Mutating a nanobody against a Nostocales protein kinase domain-containing protein

Target sequence: MSLCINPNCPKPQNPNNILFCETCSSGLLLQDRYRVIVRLGGGGFGDTFEINEVRTNKTKVIKILTDNRQKAIELFKQEADVLSQLHHPGIPKVELDAYFEYYPHNHNTLIHCLVMEKIEGEDLQPTFRTPKCYRGKLRR

Starting nanobody, with both chains numbered sequentially: EVQLVESGGGLVQTGDSLRLSCAASGSVIGGNEVAWFRQAPGKQRELVARVTPKDKAIYADFAKVRFTISRDTAKQTVYLQMSSLRPEDTAVYYCAVAVQRPAYWGQGTQVTVSS

The predicted pose of the binder on its target:
């Protein structure tokens, strides 16, 4: 399953054997590295998806911002900068090149993307202010 | 596990032709989307041409007249025939195949076009 993340795409679900969305022609491989697999949830600034890094077959998470307001964009970029500097077991790792911009084929507005490591055994996205009460999955 | 190996690159002169080949180590070329991309130094990787699972060829604007993508399922090989080469075609050329779970990429073949 490959998902198109173009917010204006009327049919984002695609088969795994194509590189471009059948409906909107947007590229399905983000940064030529990541295939979007399934939506994990949405929140204040945008949506979160499970992704596959195609060269390593490693599962990761991508957070996207579809809100074009300048304040939302600034907060999203600040979040990316802060996460790239933190090293803590409860915080997903973020590499220096984890932030990027994506332009859908038929959308004149860019989408801001942040790739992060998936924390094994945890389904809840951490909050950056106060973690919500979360009963973590058994890690064993 | 499938490997893709590009070949056929090299140093050529403006106006020359060159055929790139991308050989797959497994049976993946048929029924999947296959593509050629290129990346020039300091630039982002860009699509050159692709063939859909139903064998429709689609080209970037710069490639529509000068380049032809094809595949040979019996040989498990994808080709890019390039003609009327120009210095701006200088890049590392990569092939890709979309298959279930991972997408496969080759390591690339260098094409350098001199004046």
């Amino acid at each position: 399953m490959s998902l198109c993340i173009n917010p204006n795409c009327p049919k984002p679900q695609n088969p795994n054997n194509i590189l471009f969305c059948e409906t909107c022609s947007s590229g399905l491989l983000l940064q030529d590295r990541y295939r979007v697999i399934v939506r994990l949830g949405g929140g204040g600034f945008g949506d979160t998806f499970e992704i596959n890094e195609v060269r390593t077959n490693k599962t990761k998470v991508i957070k996207i911002l579809t809100d074009n307001r300048q304040k939302a964009i600034e907060l999203f970029k600040q979040e990316a900068d802060v996460l790239s500097q933190l090293h803590h077991p409860g915080i997903p790792k973020v590499e220096l090149d984890a932030y990027f911009e994506y332009y859908p084929h038929n959308h004149n507005t860019l989408i801001h993307c942040l790739v992060m490591e998936k924390i094994e055994g945890e389904d809840l996205q951490p909050t950056f202010r106060t973690p919500k009460c979360y009963r973590g999955k058994l890690r064993r | 596990e499938v490997q893709l190996v590009e070949s056929g690159g090299g140093l050529v002169q403006t106006g020359d032709s060159l055929r790139l080949s991308c050989a797959a180590s497994g049976s993946v070329i048929g029924g999947n989307e296959v593509a050629w991309f290129r990346q020039a130094p300091g630039k982002q990787r860009e699509l050159v041409a692709r063939v859909t699972p139903k064998d429709k060829a689609i080209y970037a604007d710069f490639a529509k007249v000068r380049f032809t993508i094809s595949r040979d399922t019996a040989k498990q090989t994808v080709y890019l025939q390039m003609s009327s080469l120009r210095p701006e075609d200088t890049a590392v050329y990569y092939c890709a195949v979309a298959v279930q779970r991972p997408a496969y990429w080759g390591q690339g073949t260098q094409v350098t076009v001199s004046s």

All structures and binding changes here come from a prediction model, not from experiments.

Problem: How does the starting nanobody, our first parent, respond to Asn32→Asp in CDR1 and Val99→Ile in CDR3?

Solution: The mutant is less likely to bind, by the model, and is dropped. Asn32 only grazes the target's Asn17, and Val99 its Asn16 and Arg35. The mutant has no reliable pose, and such faint contacts do not explain why.

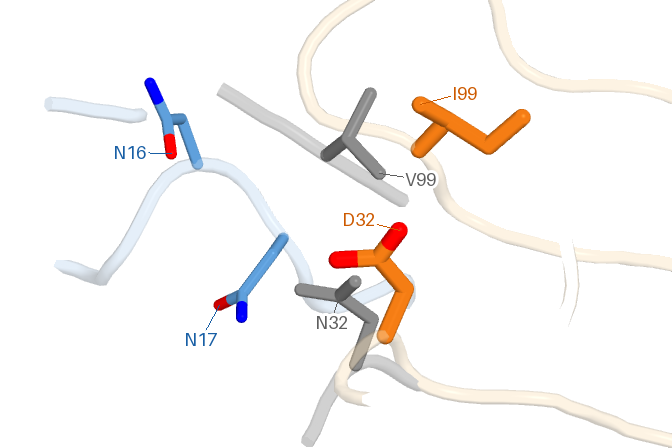
Val99→Ile and Asn32→Asp near target Asn16 and Asn17, with old side chains gray, new ones orange and target residues blue. Here and below, any dashes link polar atoms that lie close in one sampled model; some don't hold up in repeat predictions, and the text doesn't count them.

Problem: What do Arg101→Thr and Pro102→Leu do in CDR3?

Solution: Predicted binding becomes far more likely, and this mutant is the new parent. Arg101 makes a backbone hydrogen bond to the target's Arg35, whereas Thr101 hydrogen-bonds to its Asn52 and Asn57. Pro102 hardly reaches target Val54, but Leu102 packs against Val54 and Asn57. Added hydrophobic contact and one less positive charge near Arg35 may both help.

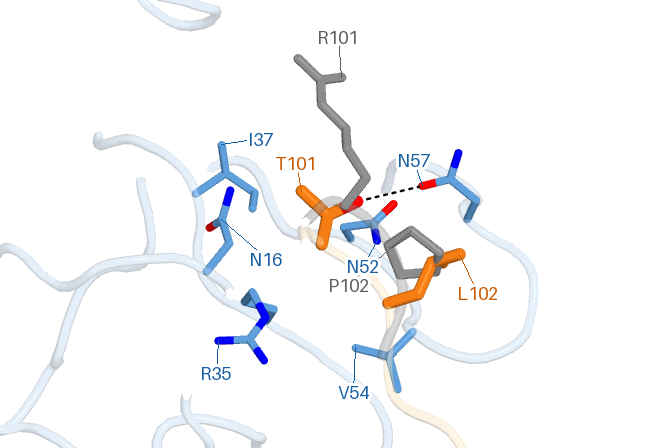
Arg101→Thr and Pro102→Leu with target Asn16, Arg35, Asn52, Val54 and Asn57.

Problem: What follows from Asn32→Asp with Pro53→Tyr in CDR2?

Solution: The model finds binding far less likely, so the parent stays. Pro53 rests on the target's Ile18, and Asn32 brushes its Asn17; the mutant cannot be placed with confidence. Asp32 has now appeared in two setbacks, though never alone.

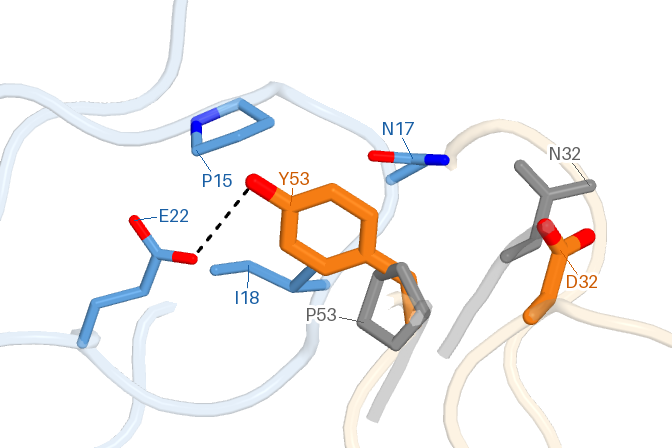
Pro53→Tyr and Asn32→Asp with target Pro15, Asn17, Ile18 and Glu22.

Problem: How does Arg50→Gln in CDR2 fare with Leu102→Ile?

Solution: This mutant is much less likely to bind in the model and is discarded. In the parent, Arg50 lies against the target's Phe20, and Leu102 against its Val54 and Asn57. No dependable pose remains. Glutamine may cover the aromatic ring less well than the long, cationic arginine.

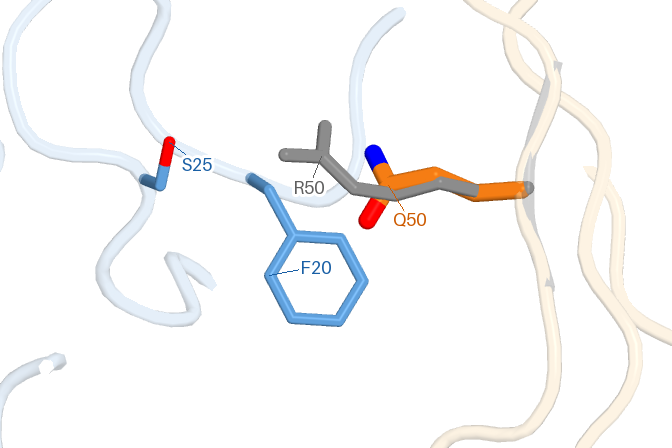
Arg50→Gln, overlaid on the parent's pose, with target Phe20 and Ser25.

Problem: What about Arg50→His with Ala103→Val in CDR3?

Solution: The predicted chance of binding falls sharply, and the parent stands. The mutant's placement is uncertain. Histidine shortens the side chain meeting target Phe20. Ala103 sits against target Val54, backbone hydrogen-bonded to backbone, so a branched replacement could crowd that close approach.

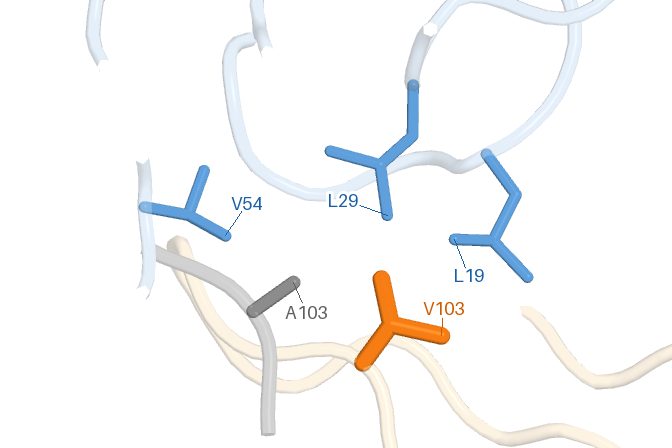
Ala103→Val with target Leu19, Leu29 and Val54.

Problem: What happens with Glu33→Ser in CDR1 and Ala103→Met?

Solution: By the model, binding is far less likely, and neither mutation is kept. Glu33 pairs backbones with the target's Asn17, packs on Ile18 and Leu19, and hydrogen-bonds to the backbone of Leu19 and Phe20. No convincing pose emerges. Serine is probably too short for those last bonds, while methionine adds bulk beside target Val54.

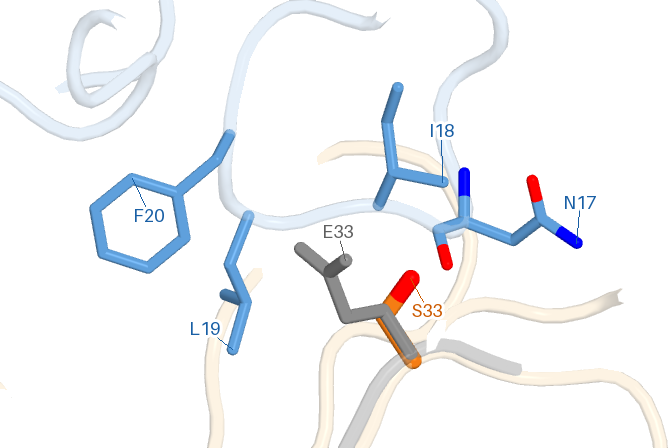
Glu33→Ser, overlaid on the parent's pose, with target Asn17, Ile18, Leu19 and Phe20.

Problem: What is the effect of Pro53→Arg with Gln100→Asp in CDR3?

Solution: The mutant is more likely to bind, by the model, and becomes the parent. Arg53 keeps proline's contact with target Ile18, adds packing on Pro15 and Asn17, hydrogen-bonds to Asn17 and forms a salt bridge with Glu22. Position 100 stays marginal, skimming target Asn16 and Asn17 but no longer Arg35. Although the binder's Glu33 loses its packing on Ile18, arginine's reach and charge plausibly explain the gain.

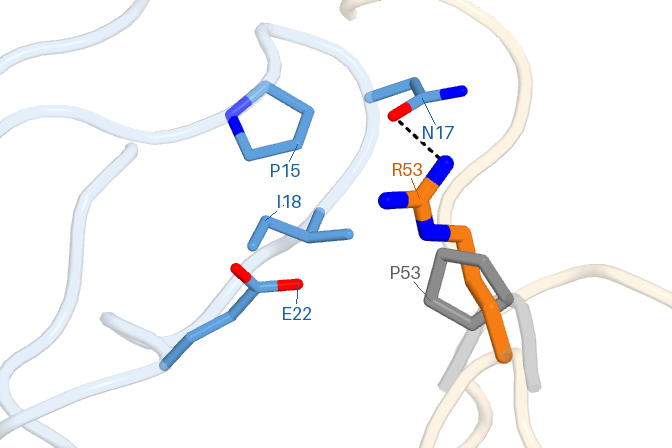
Pro53→Arg with target Pro15, Asn17, Ile18 and Glu22.

Problem: How do Ala57→Thr and Ile58→Tyr in CDR2 compare with this parent?

Solution: Binding is about as likely as before in the model, so the parent remains. Neither original residue contacts the target steadily, nor does Thr57, and Tyr58 only brushes its Ser25. The binder's Leu102 and Ala103 lose contacts with target Arg55, at no evident net cost.

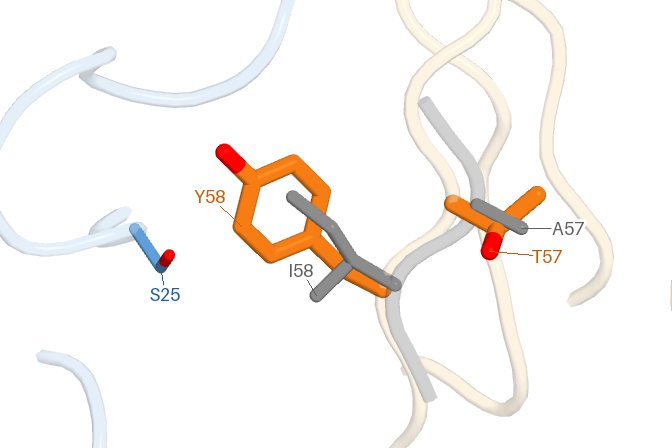
Ile58→Tyr and Ala57→Thr with target Ser25.

Problem: What comes of Glu33→Leu with Thr101→Ser?

Solution: The model rates this mutant far less likely to bind, and it is set aside. It has no trustworthy pose. Leucine cannot make Glu33's side-chain hydrogen bonds to the backbone of target Leu19 and Phe20. In this parent, Thr101 packs on target Asn16 and Val54 and makes a backbone hydrogen bond to Arg35; serine's missing methyl could weaken that packing.

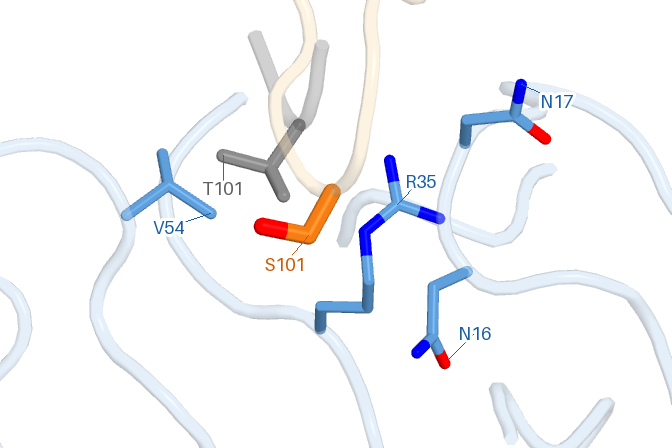
Thr101→Ser with target Asn16, Asn17, Arg35 and Val54.

Problem: How does Ile58→Tyr do alongside Val28→Thr in CDR1?

Solution: The predicted likelihood of binding is essentially unchanged, and the parent is kept. Position 28 has no steady target contact with either residue, and Tyr58 again just grazes the target's Ser25.

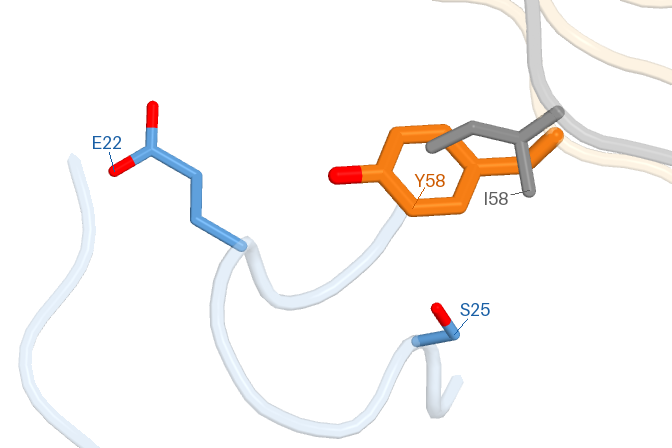
Ile58→Tyr with target Glu22 and Ser25.

Problem: And Ile58→Tyr alongside Val99→Tyr?

Solution: Binding is more likely, the model says, and both mutations enter the parent. The contacts do not explain it: Tyr58 merely skims target Ser25, neither residue at 99 touches the target steadily, and Ala103 loses a backbone hydrogen bond to target Arg55. Since Tyr58 brought no gain in two other pairings, Tyr99 may be responsible, perhaps by shaping CDR3.

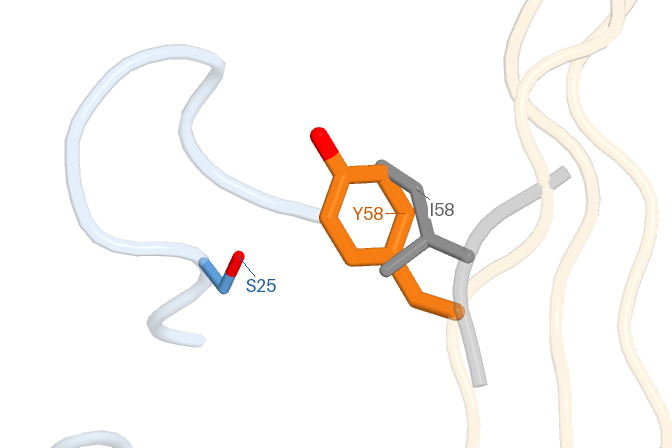
Ile58→Tyr with target Ser25.

Problem: What do Thr101→Val and Leu102→Ala change?

Solution: The modelled chance of binding holds about level, and the parent stays. Val101 preserves threonine's packing on target Asn16 and backbone hydrogen bond to Arg35, and adds contact with Val54, so the hydroxyl seems dispensable. Ala102 trades leucine's packing on Val54 for light touches on target Leu29 and Val54. The two changes may offset each other.

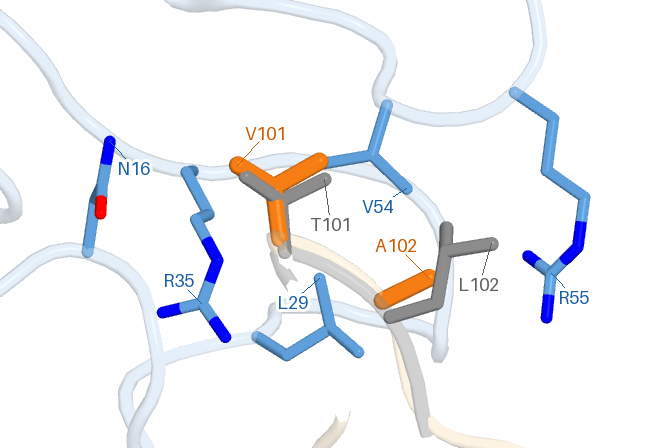
Thr101→Val and Leu102→Ala with target Asn16, Leu29, Arg35, Val54 and Arg55.

Problem: How does the parent take Glu33→Met with Tyr58→Phe?

Solution: Binding becomes much less likely in the model, and the mutant is rejected. Its pose is unresolved. Tyr58 has little contact with target Ser25 to lose, so suspicion falls on methionine, which lacks the carboxylate that grips the backbone of target Leu19 and Phe20.

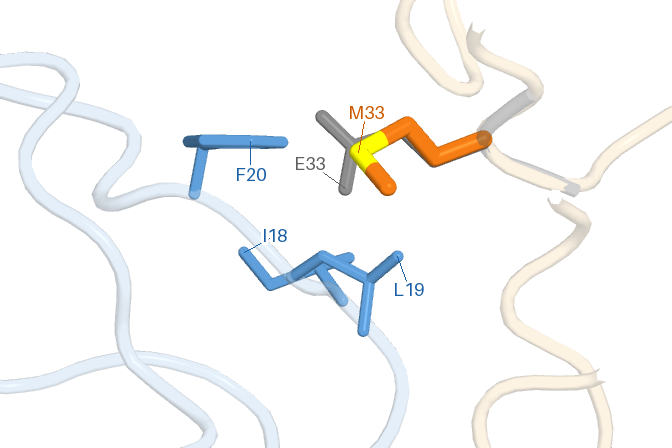
Glu33→Met, overlaid on the parent's pose, with target Ile18, Leu19 and Phe20.

Problem: What results from Leu102→Trp with Ala103→Ile?

Solution: This mutant is predicted far less likely to bind, leaving the parent in place. Leu102 packs on target Val54, and Ala103 now on target Leu19. Enlarging both may overfill the space, though no reliable pose is available to show it.

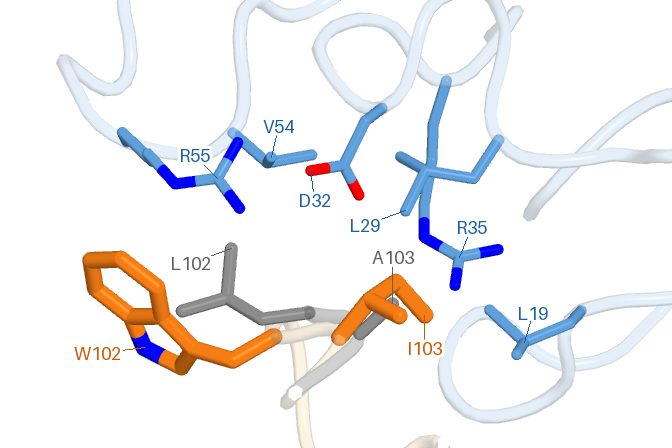
Ala103→Ile and Leu102→Trp, overlaid on the parent's pose, with target Leu19, Leu29, Asp32, Arg35, Val54 and Arg55.

Problem: What do Tyr58→Asn and Asp100→Tyr do together?

Solution: By the model, the chance of binding drops steeply, and the parent is retained. Tyr58 only brushes target Ser25, and Asp100 target Asn16 and Asn17. The mutant finds no settled pose, which these slight contacts leave unexplained.

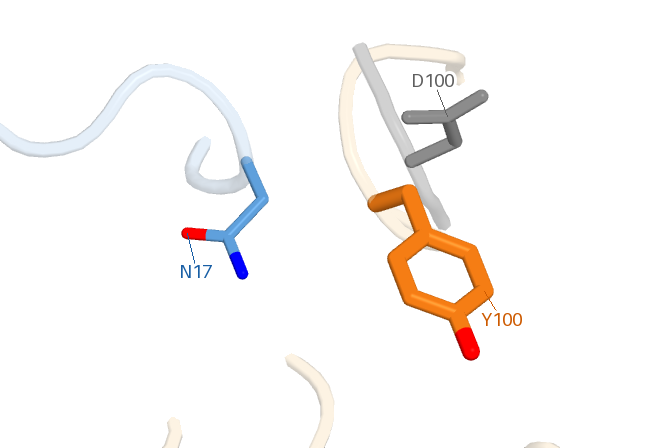
Asp100→Tyr, overlaid on the parent's pose, with target Asn17.

The best design carries Pro53→Arg, Ile58→Tyr, Val99→Tyr, Gln100→Asp, Arg101→Thr and Pro102→Leu. Its modelled interface is confident, and it is predicted far more likely to bind than the start.

Final sequence: EVQLVESGGGLVQTGDSLRLSCAASGSVIGGNEVAWFRQAPGKQRELVARVTRKDKAYYADFAKVRFTISRDTAKQTVYLQMSSLRPEDTAVYYCAVAYDTLAYWGQGTQVTVSS

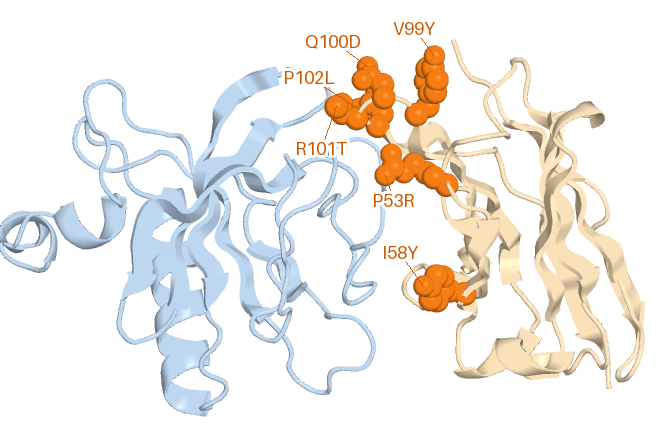
The final complex, with the target pale blue, the binder pale orange and side chains that differ from the start as orange spheres.

The predictions favor a binder that grips the target's loop from Pro15 to Ser25. Glu33 supplies a carboxylate for the backbone of target Leu19 and Phe20. The binder's Phe37, Leu47 and Arg50 pack around Phe20, with Arg50 also hydrogen-bonding to Ser25. A long, positive Arg53 reaches target Asn17 and Glu22, while small Ala98 and Ala103 fit against Leu19 and framework Trp105 meets target Asp32.

In CDR3, the model favors threonine or valine at 101, modest hydrophobic contact with target Val54, and tyrosine at 99, for unclear reasons. It argues against replacing Glu33 or Arg50, enlarging Ala103, or introducing Asp32 or Tyr100 into the binder, although each of these was tried only alongside a second mutation.